Designing a minibinder for a secondary thiamine-phosphate synthase enzyme

The target is a secondary thiamine-phosphate synthase enzyme from Zetaproteobacteria, and the binder is an 84-residue miniprotein.

Target sequence: MKQFQKTLVIQCHEQGFNDFTRALKMEVHQANFDGGLLNLFTQDVGCSLSIQEKNGPGNRQKMEIMTGHQATEAHAKADLHEVDLHDHTRMAMTTPSLTIPIQNGRPVLGTWQAVCLYEHHSHAKTRHIFLHIVGN

Starting binder: GFEEDEKGKIFIRVPVPLKVDGVEKTITQKLDISEFKNSPPSFYIIERIEDKVVLFRIDYDPKKKEAKPQPFVYTEEEWNNPDN

Here is the predicted structure of the unmutated complex.
Amino acid sequence: MKQFQKTLVIQCHEQGFNDFTRALKMEVHQANFDGGLLNLFTQDVGCSLSIQEKNGPGNRQKMEIMTGHQATEAHAKADLHEVDLHDHTRMAMTTPSLTIPIQNGRPVLGTWQAVCLYEHHSHAKTRHIFLHIVGN
Amino acid sequence: GFEEDEKGKIFIRVPVPLKVDGVEKTITQKLDISEFKNSPPSFYIIERIEDKVVLFRIDYDPKKKEAKPQPFVYTEEEWNNPDN
Repeated sequence: MKQFQKTLVIQCHEQGFNDFTRALKMEVHQANFDGGLLNLFTQDVGCSLSIQEKNGPGNRQKMEIMTGHQATEAHAKADLHEVDLHDHTRMAMTTPSLTIPIQNGRPVLGTWQAVCLYEHHSHAKTRHIFLHIVGN
Repeated sequence: GFEEDEKGKIFIRVPVPLKVDGVEKTITQKLDISEFKNSPPSFYIIERIEDKVVLFRIDYDPKKKEAKPQPFVYTEEEWNNPDN
């Protein structure tokens, strides 16, 4: 049984989702585990981790539906900005960690799953994600 | 090479070969790496340049004062493709 620990550093430019799945896959590949558990933990206040559907625009619509807000054509622009700042953050974006199994040297992600960091601030920020793998 | 300005900010210039509207071009991206000068040896920056998504992996050695950037260029479709 071996362990691997590394801080991933991701530059965020604005509020929103930052899909770092490819960076994560590169790190897992280099760590050279056949199987195990991968834990990710945010080391910063003001950001959170989640699994999101790839191909983007569904993410915002899904969050609005889950929070009870509906994006109508009349409200889309203003409501989306306000909902993303307050409602999406409160309901979906409070999770500081994720655990992902590793099998056959790869993170076990569904075809359409992206590993994302949600940035709550509107300004550019450097974010730190602690990666911890235990396995073989 | 990296560059340092009067305030101690550290920059690198990374040539990124792109194909935009069928035309090959190289865009030199200036990246501020000041916040990473004492970081572990690898960090990532994702930028949108023209119609592409570029993932920069930067291997930084502060003892040698070397930064070795690797740009990975994707179209938006490739970026969102689960098979890539």

The site on the target includes a strand running from Lys6 to Gln11, a helix bearing Arg22, Ala23, Met26, Glu27 and Gln30, and surrounding residues such as His128 and Trp112. All structures and binding effects described here are computed, not measured in a laboratory. Each mutant is made from, and compared with, the best design so far, called the template.

What does threonine in place of the binder's Ser42 do? This strand serine only grazes the target's Lys6.

Prediction: The modelled interface improves greatly, and the mutant becomes the template. Thr42 hydrogen-bonds to Lys6 and pairs its backbone with the target's Thr7 and Val9. The binder shifts, and its Asp59 gains a salt bridge to Lys6. Threonine's branched side chain favors strand geometry, which probably helps the two strands pair.

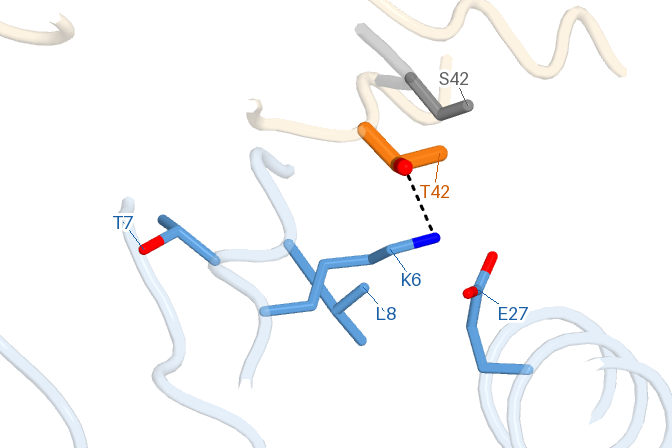
Threonine in place of Ser42 near the target's Lys6, Thr7, Leu8 and Glu27, with the old side chain gray, the new one orange and target residues blue. Only one of the repeated predictions is pictured each time, with dashes for its possible hydrogen bonds; some don't hold up in repeat predictions, and the text doesn't count them.

What follows from arginine in place of Tyr44 and lysine in place of Glu78? The binder's strand residue Tyr44 pairs its backbone with the target's Val9, rests against Ala23 and Glu27, and hydrogen-bonds to Glu27. Its helical Glu78 just brushes the target's Arg22.

Prediction: The mutant ranks far worse, and no reliable binding arrangement emerges. Losing the ring's packing could be responsible, as could a new positive charge near Arg22.

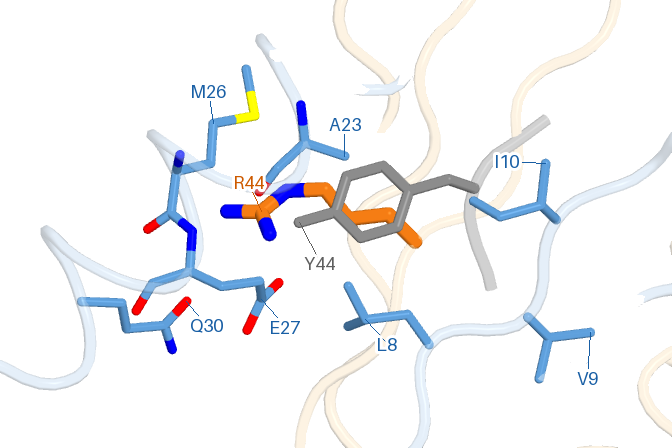
Arginine in place of Tyr44, overlaid on the template's pose, with target residues including Val9, Ala23 and Glu27.

How does the binder fare with leucine in place of Phe43 and glutamine in place of Asn84? Phe43 lies in a strand against the target's Val9, while the terminal Asn84 lightly touches the target's Arg22, Lys25 and Lys54.

Prediction: The pair is predicted to be harmful. Leu43 still meets Val9, and Gln84 grazes only Arg22. Contacts form with the target's Gln11, but the salt bridge to Lys6 and a hydrogen bond to Arg22 disappear. Neither replacement can be blamed alone.

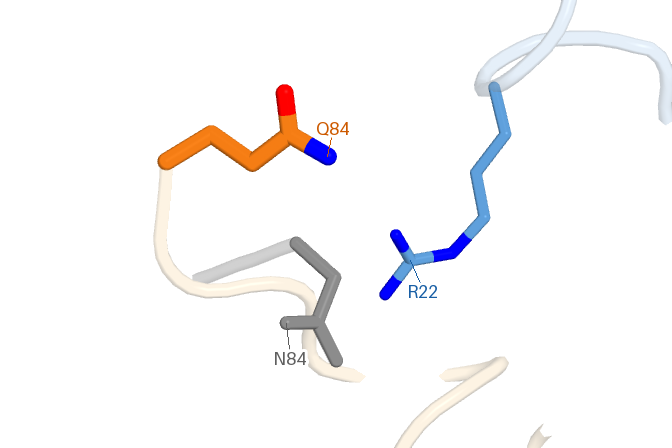
Glutamine in place of Asn84 beside the target's Arg22, with the old binder overlaid on the new pose.

What about glutamate in place of Thr42 and valine in place of Asp59? Both strand residues engage the target's Lys6, and Thr42 also pairs with the target's strand.

Prediction: Predicted affinity is much lower. Glu42 forms a salt bridge with Lys6 but sits near the target's like-charged Glu27, and the backbone pairing at position 42 is lost. Val59 makes no lasting contact, and the binder shifts. The new salt bridge seems a poor trade for these losses.

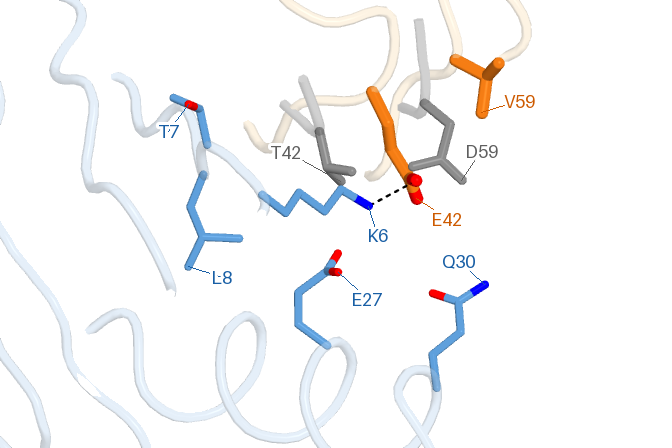
Glutamate in place of Thr42 and valine in place of Asp59, with target residues including Lys6, Thr7 and Glu27.

Does glutamate in place of the binder's Ile27 matter? This strand isoleucine has no steady contact with the target.

Prediction: The replacement is predicted to destabilize the complex severely. The glutamate makes no steady contact either, yet bonds to the target's Lys6, Arg22 and Lys54 vanish as contacts around Gln11 appear. Isoleucine may support the binder's own fold, though the interface contacts cannot establish this.

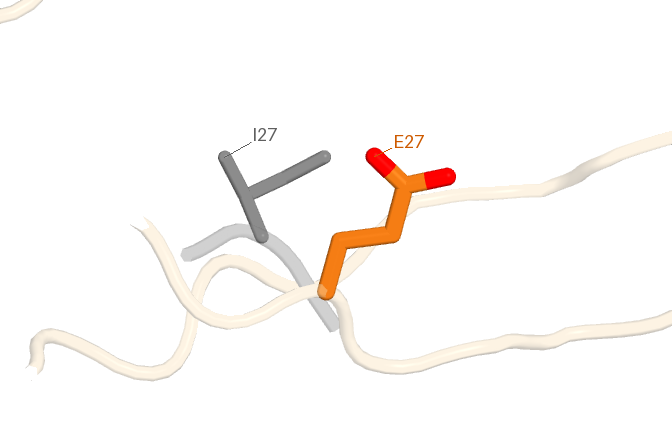
Glutamate in place of Ile27, with the old binder overlaid on the new pose and no target residue close enough to draw.

What is the effect of serine in place of Arg57 and isoleucine in place of Phe72? From a binder strand, Arg57 forms a salt bridge with the target's Glu27 and a hydrogen bond with Gln30, although it lies near the positive Lys6. Phe72, in another strand, rests on the target's Met26.

Prediction: The mutant ranks far worse and cannot be placed on the target with confidence. Both side chains shrink, which probably weakens polar and nonpolar contact with the target's helix at once.

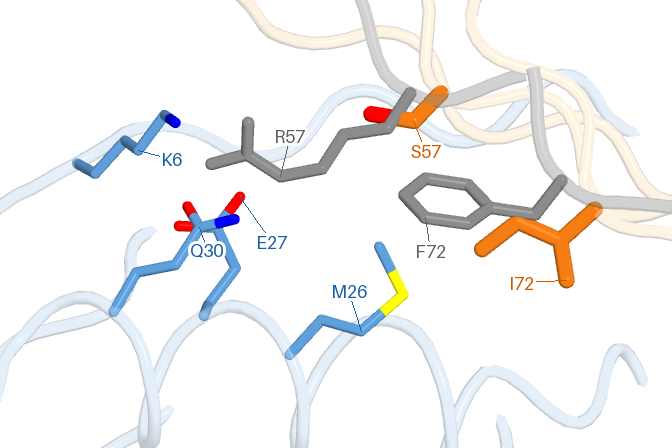
Serine in place of Arg57 and isoleucine in place of Phe72, with the target's Lys6, Met26, Glu27 and Gln30.

What happens with valine in place of Phe36 and tyrosine in place of Arg57? The binder's loop residue Phe36 covers the target's Thr7, Val9 and His128, while Arg57 holds Glu27 and Gln30.

Prediction: The modelled interface deteriorates sharply, leaving no dependable pose. Valine offers less surface than phenylalanine, and tyrosine cannot form a salt bridge. Either loss could explain the result.

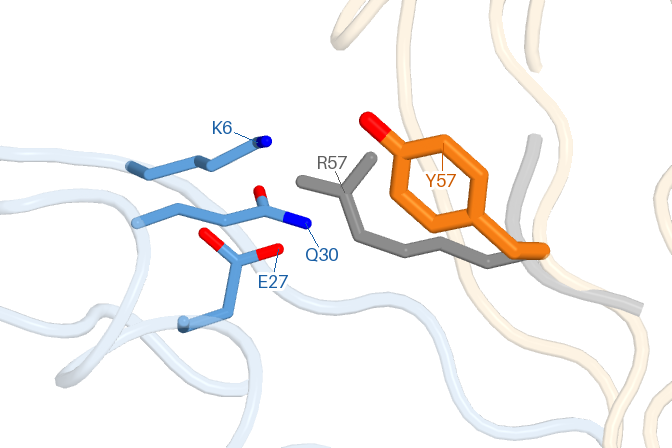
Tyrosine in place of Arg57, with the target's Lys6, Glu27 and Gln30.

How do threonine in place of Glu35 and isoleucine in place of Tyr44 compare with the template? The binder's loop residue Glu35 skims the target's His128, and Tyr44 contacts Val9, Ala23 and Glu27.

Prediction: Together they are predicted to be very harmful. Thr35 settles against His128, but Ile44 keeps only the packing against Glu27. Tyrosine's ring and hydroxyl may both be missed, although the second replacement clouds that inference.

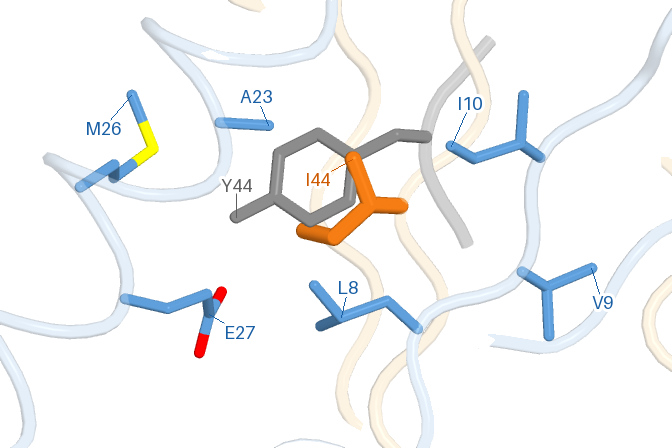
Isoleucine in place of Tyr44, with target residues including Val9, Ala23 and Glu27.

What does isoleucine in place of Phe43 do on its own? The binder's phenylalanine lies against the target's Val9.

Prediction: Predicted affinity is far lower. Ile43 still touches Val9, but the binder loses bonds to the target's Lys6 and Lys54, gains one to His13 and rearranges around Arg22. Touching Val9 is apparently not enough, and phenylalanine's particular shape may help seat the binder.

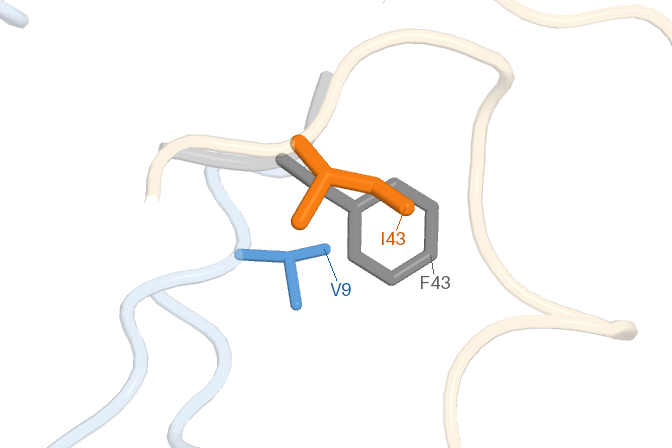
Isoleucine in place of Phe43 beside the target's Val9.

What comes of glutamate in place of Phe2 and arginine in place of Glu35? Both are in binder loops, where Phe2 has no steady target contact and Glu35 only skims His128.

Prediction: The pair is predicted to stabilize the complex, and the template now carries both. Arg35 forms a salt bridge with the target's Asp44, hydrogen-bonds to the backbone of Gln43, and both packs against and hydrogen-bonds to His128. Glu2 makes no lasting contact. Arginine's reach and charge offer the likelier explanation, but neither replacement is tested alone.

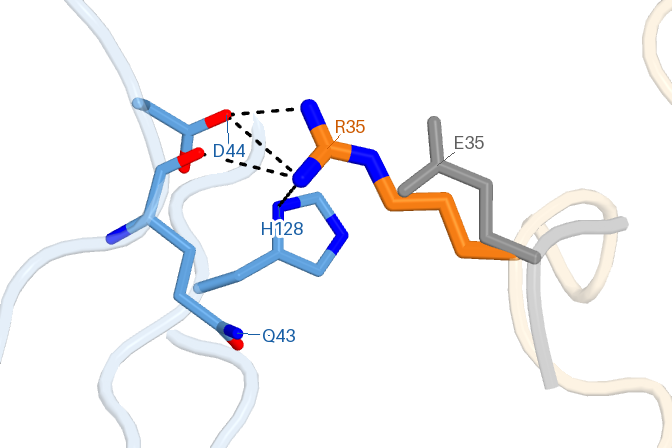
Arginine in place of Glu35, with the target's Gln43, Asp44 and His128.

What about leucine in place of Phe72 and arginine in place of Trp79? The binder's Phe72 rests on the target's Met26. Its helical Trp79 lies against Arg22 and bonds to it through the backbone.

Prediction: The mutant ranks much worse. Leu72 meets Arg22 instead of Met26, and Arg79 merely brushes the target's Met63. An aromatic ring can lie favorably along an arginine, whereas a second arginine may be repelled.

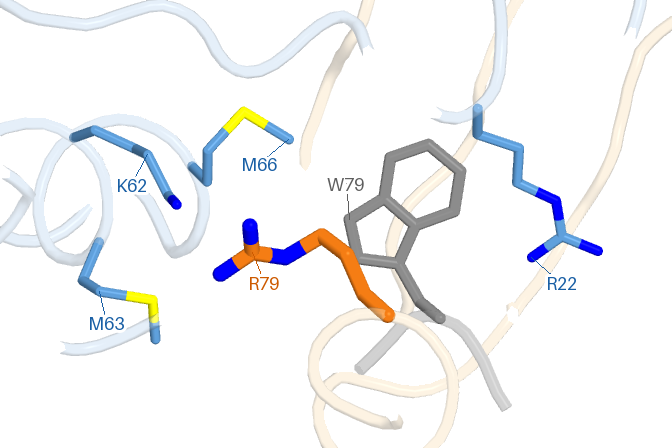
Arginine in place of Trp79, with the target's Arg22, Lys62, Met63 and Met66.

How does the complex respond to tryptophan in place of Phe43 and phenylalanine in place of Pro82? Phe43 contacts the target's Val9. The binder's loop residue Pro82 sits on the target's Trp112 and makes a backbone hydrogen bond with Lys54.

Prediction: The modelled interface deteriorates greatly. Trp43 stays on Val9, while Phe82 leaves both of proline's partners for Arg22. Proline's compact, rigid ring may position the binder's tail, though the bulkier Trp43 could also contribute.

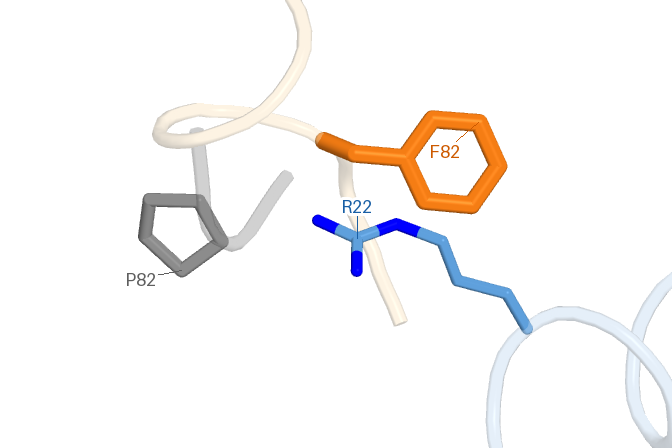
Phenylalanine in place of Pro82 beside the target's Arg22, with the old binder overlaid on the new pose.

What results from valine in place of Arg35 and leucine in place of Pro82? Arg35 engages the target's Gln43, Asp44 and His128, and Pro82 engages Lys54 and Trp112.

Prediction: These replacements are predicted to destabilize the complex strongly. Val35 scarcely reaches His128, and Leu82 moves to Arg22. The binder's Asp83 gains a salt bridge with Lys54, apparently too little to offset two lost sets of contacts.

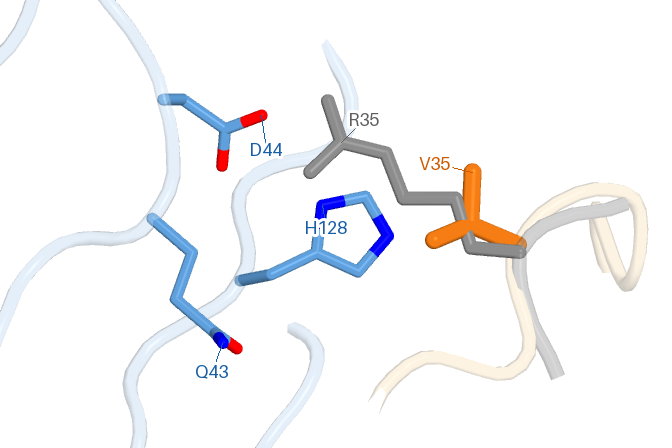
Valine in place of Arg35, with the target's Gln43, Asp44 and His128.

Does aspartate in place of the binder's Lys7 make a difference? This loop lysine has no steady target contact.

Prediction: The replacement is predicted to be harmless but brings no clear gain, so the template keeps Lys7. Asp7 also stays off the target, which probably explains why reversing the charge matters little.

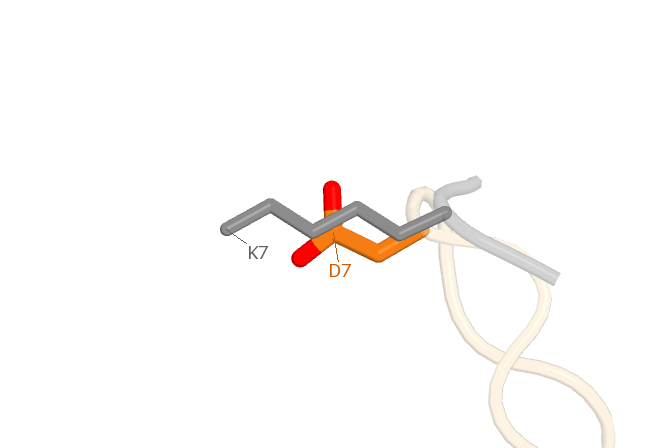
Aspartate in place of Lys7, with no target residue close enough to draw.

What does glutamate in place of the binder's Ile27 do now that the template carries Glu2 and Arg35? The isoleucine still has no lasting target contact.

Prediction: Predicted affinity is again much lower. The glutamate stays off the target, while contacts with the target's Lys6 and Gln43 are lost and others form at Gln11 and His13. The repeat supports an indirect, perhaps structural, role for isoleucine.

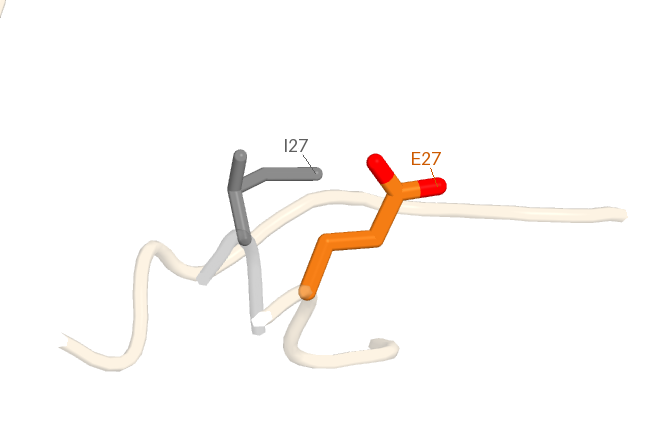
Glutamate in place of Ile27, with the old binder overlaid on the new pose and no target residue within drawing range.

What follows from isoleucine in place of Leu18 and glutamate in place of Ser39? Neither the binder's strand leucine nor its loop serine contacts the target steadily.

Prediction: The pair is predicted to be helpful, and both are kept. Neither new residue makes a steady contact, but Tyr44 gains a backbone hydrogen bond with the target's Gln11. The contacts do not reveal how either replacement brings this about.

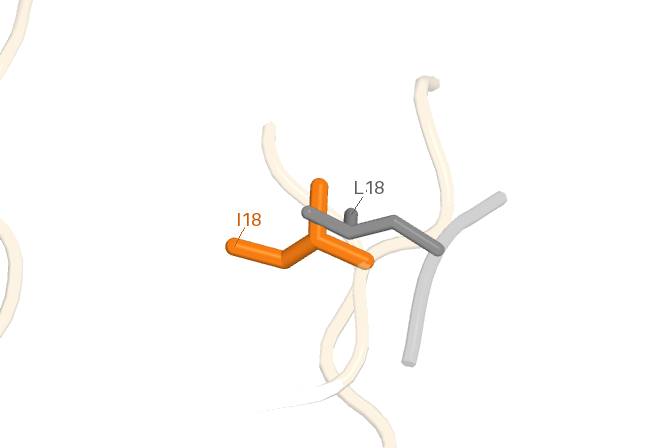
Isoleucine in place of Leu18, with no target residue close enough to draw.

This last mutant is the best design overall. It carries Glu2, Ile18, Arg35, Glu39 and Thr42, ranks far better than the start, and has a confidently predicted interface.

Final binder: GEEEDEKGKIFIRVPVPIKVDGVEKTITQKLDISRFKNEPPTFYIIERIEDKVVLFRIDYDPKKKEAKPQPFVYTEEEWNNPDN

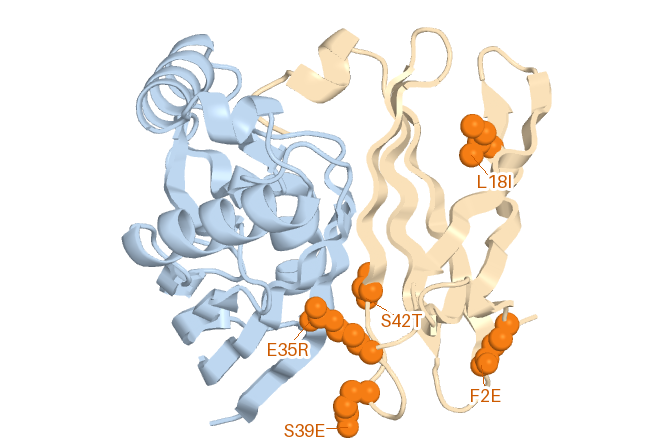
The final complex, with the target pale blue, the binder pale orange and side chains that differ from the start as orange spheres.

The predictions favor a binder that pairs a strand with the target's Thr7, Val9 and Gln11, using strand-forming threonine at binder position 42, phenylalanine at 43 and tyrosine at 44. They also favor aromatic cover, with Phe36 over the target's strand, Phe72 on Met26, and Tyr74 and Trp79 along Arg22. Long, positive side chains suit the target's acidic residues, with Arg57 reaching Glu27 and Arg35 reaching Asp44, while compact Pro82 fits against Trp112. Much of this evidence comes from paired replacements, so individual contributions remain uncertain.

The predictions argue against trading these aromatic rings for aliphatic or charged side chains, removing either arginine, or putting a bulky residue at position 82. They also disfavor glutamate at binder position 27, where isoleucine matters despite having no steady contact with the target.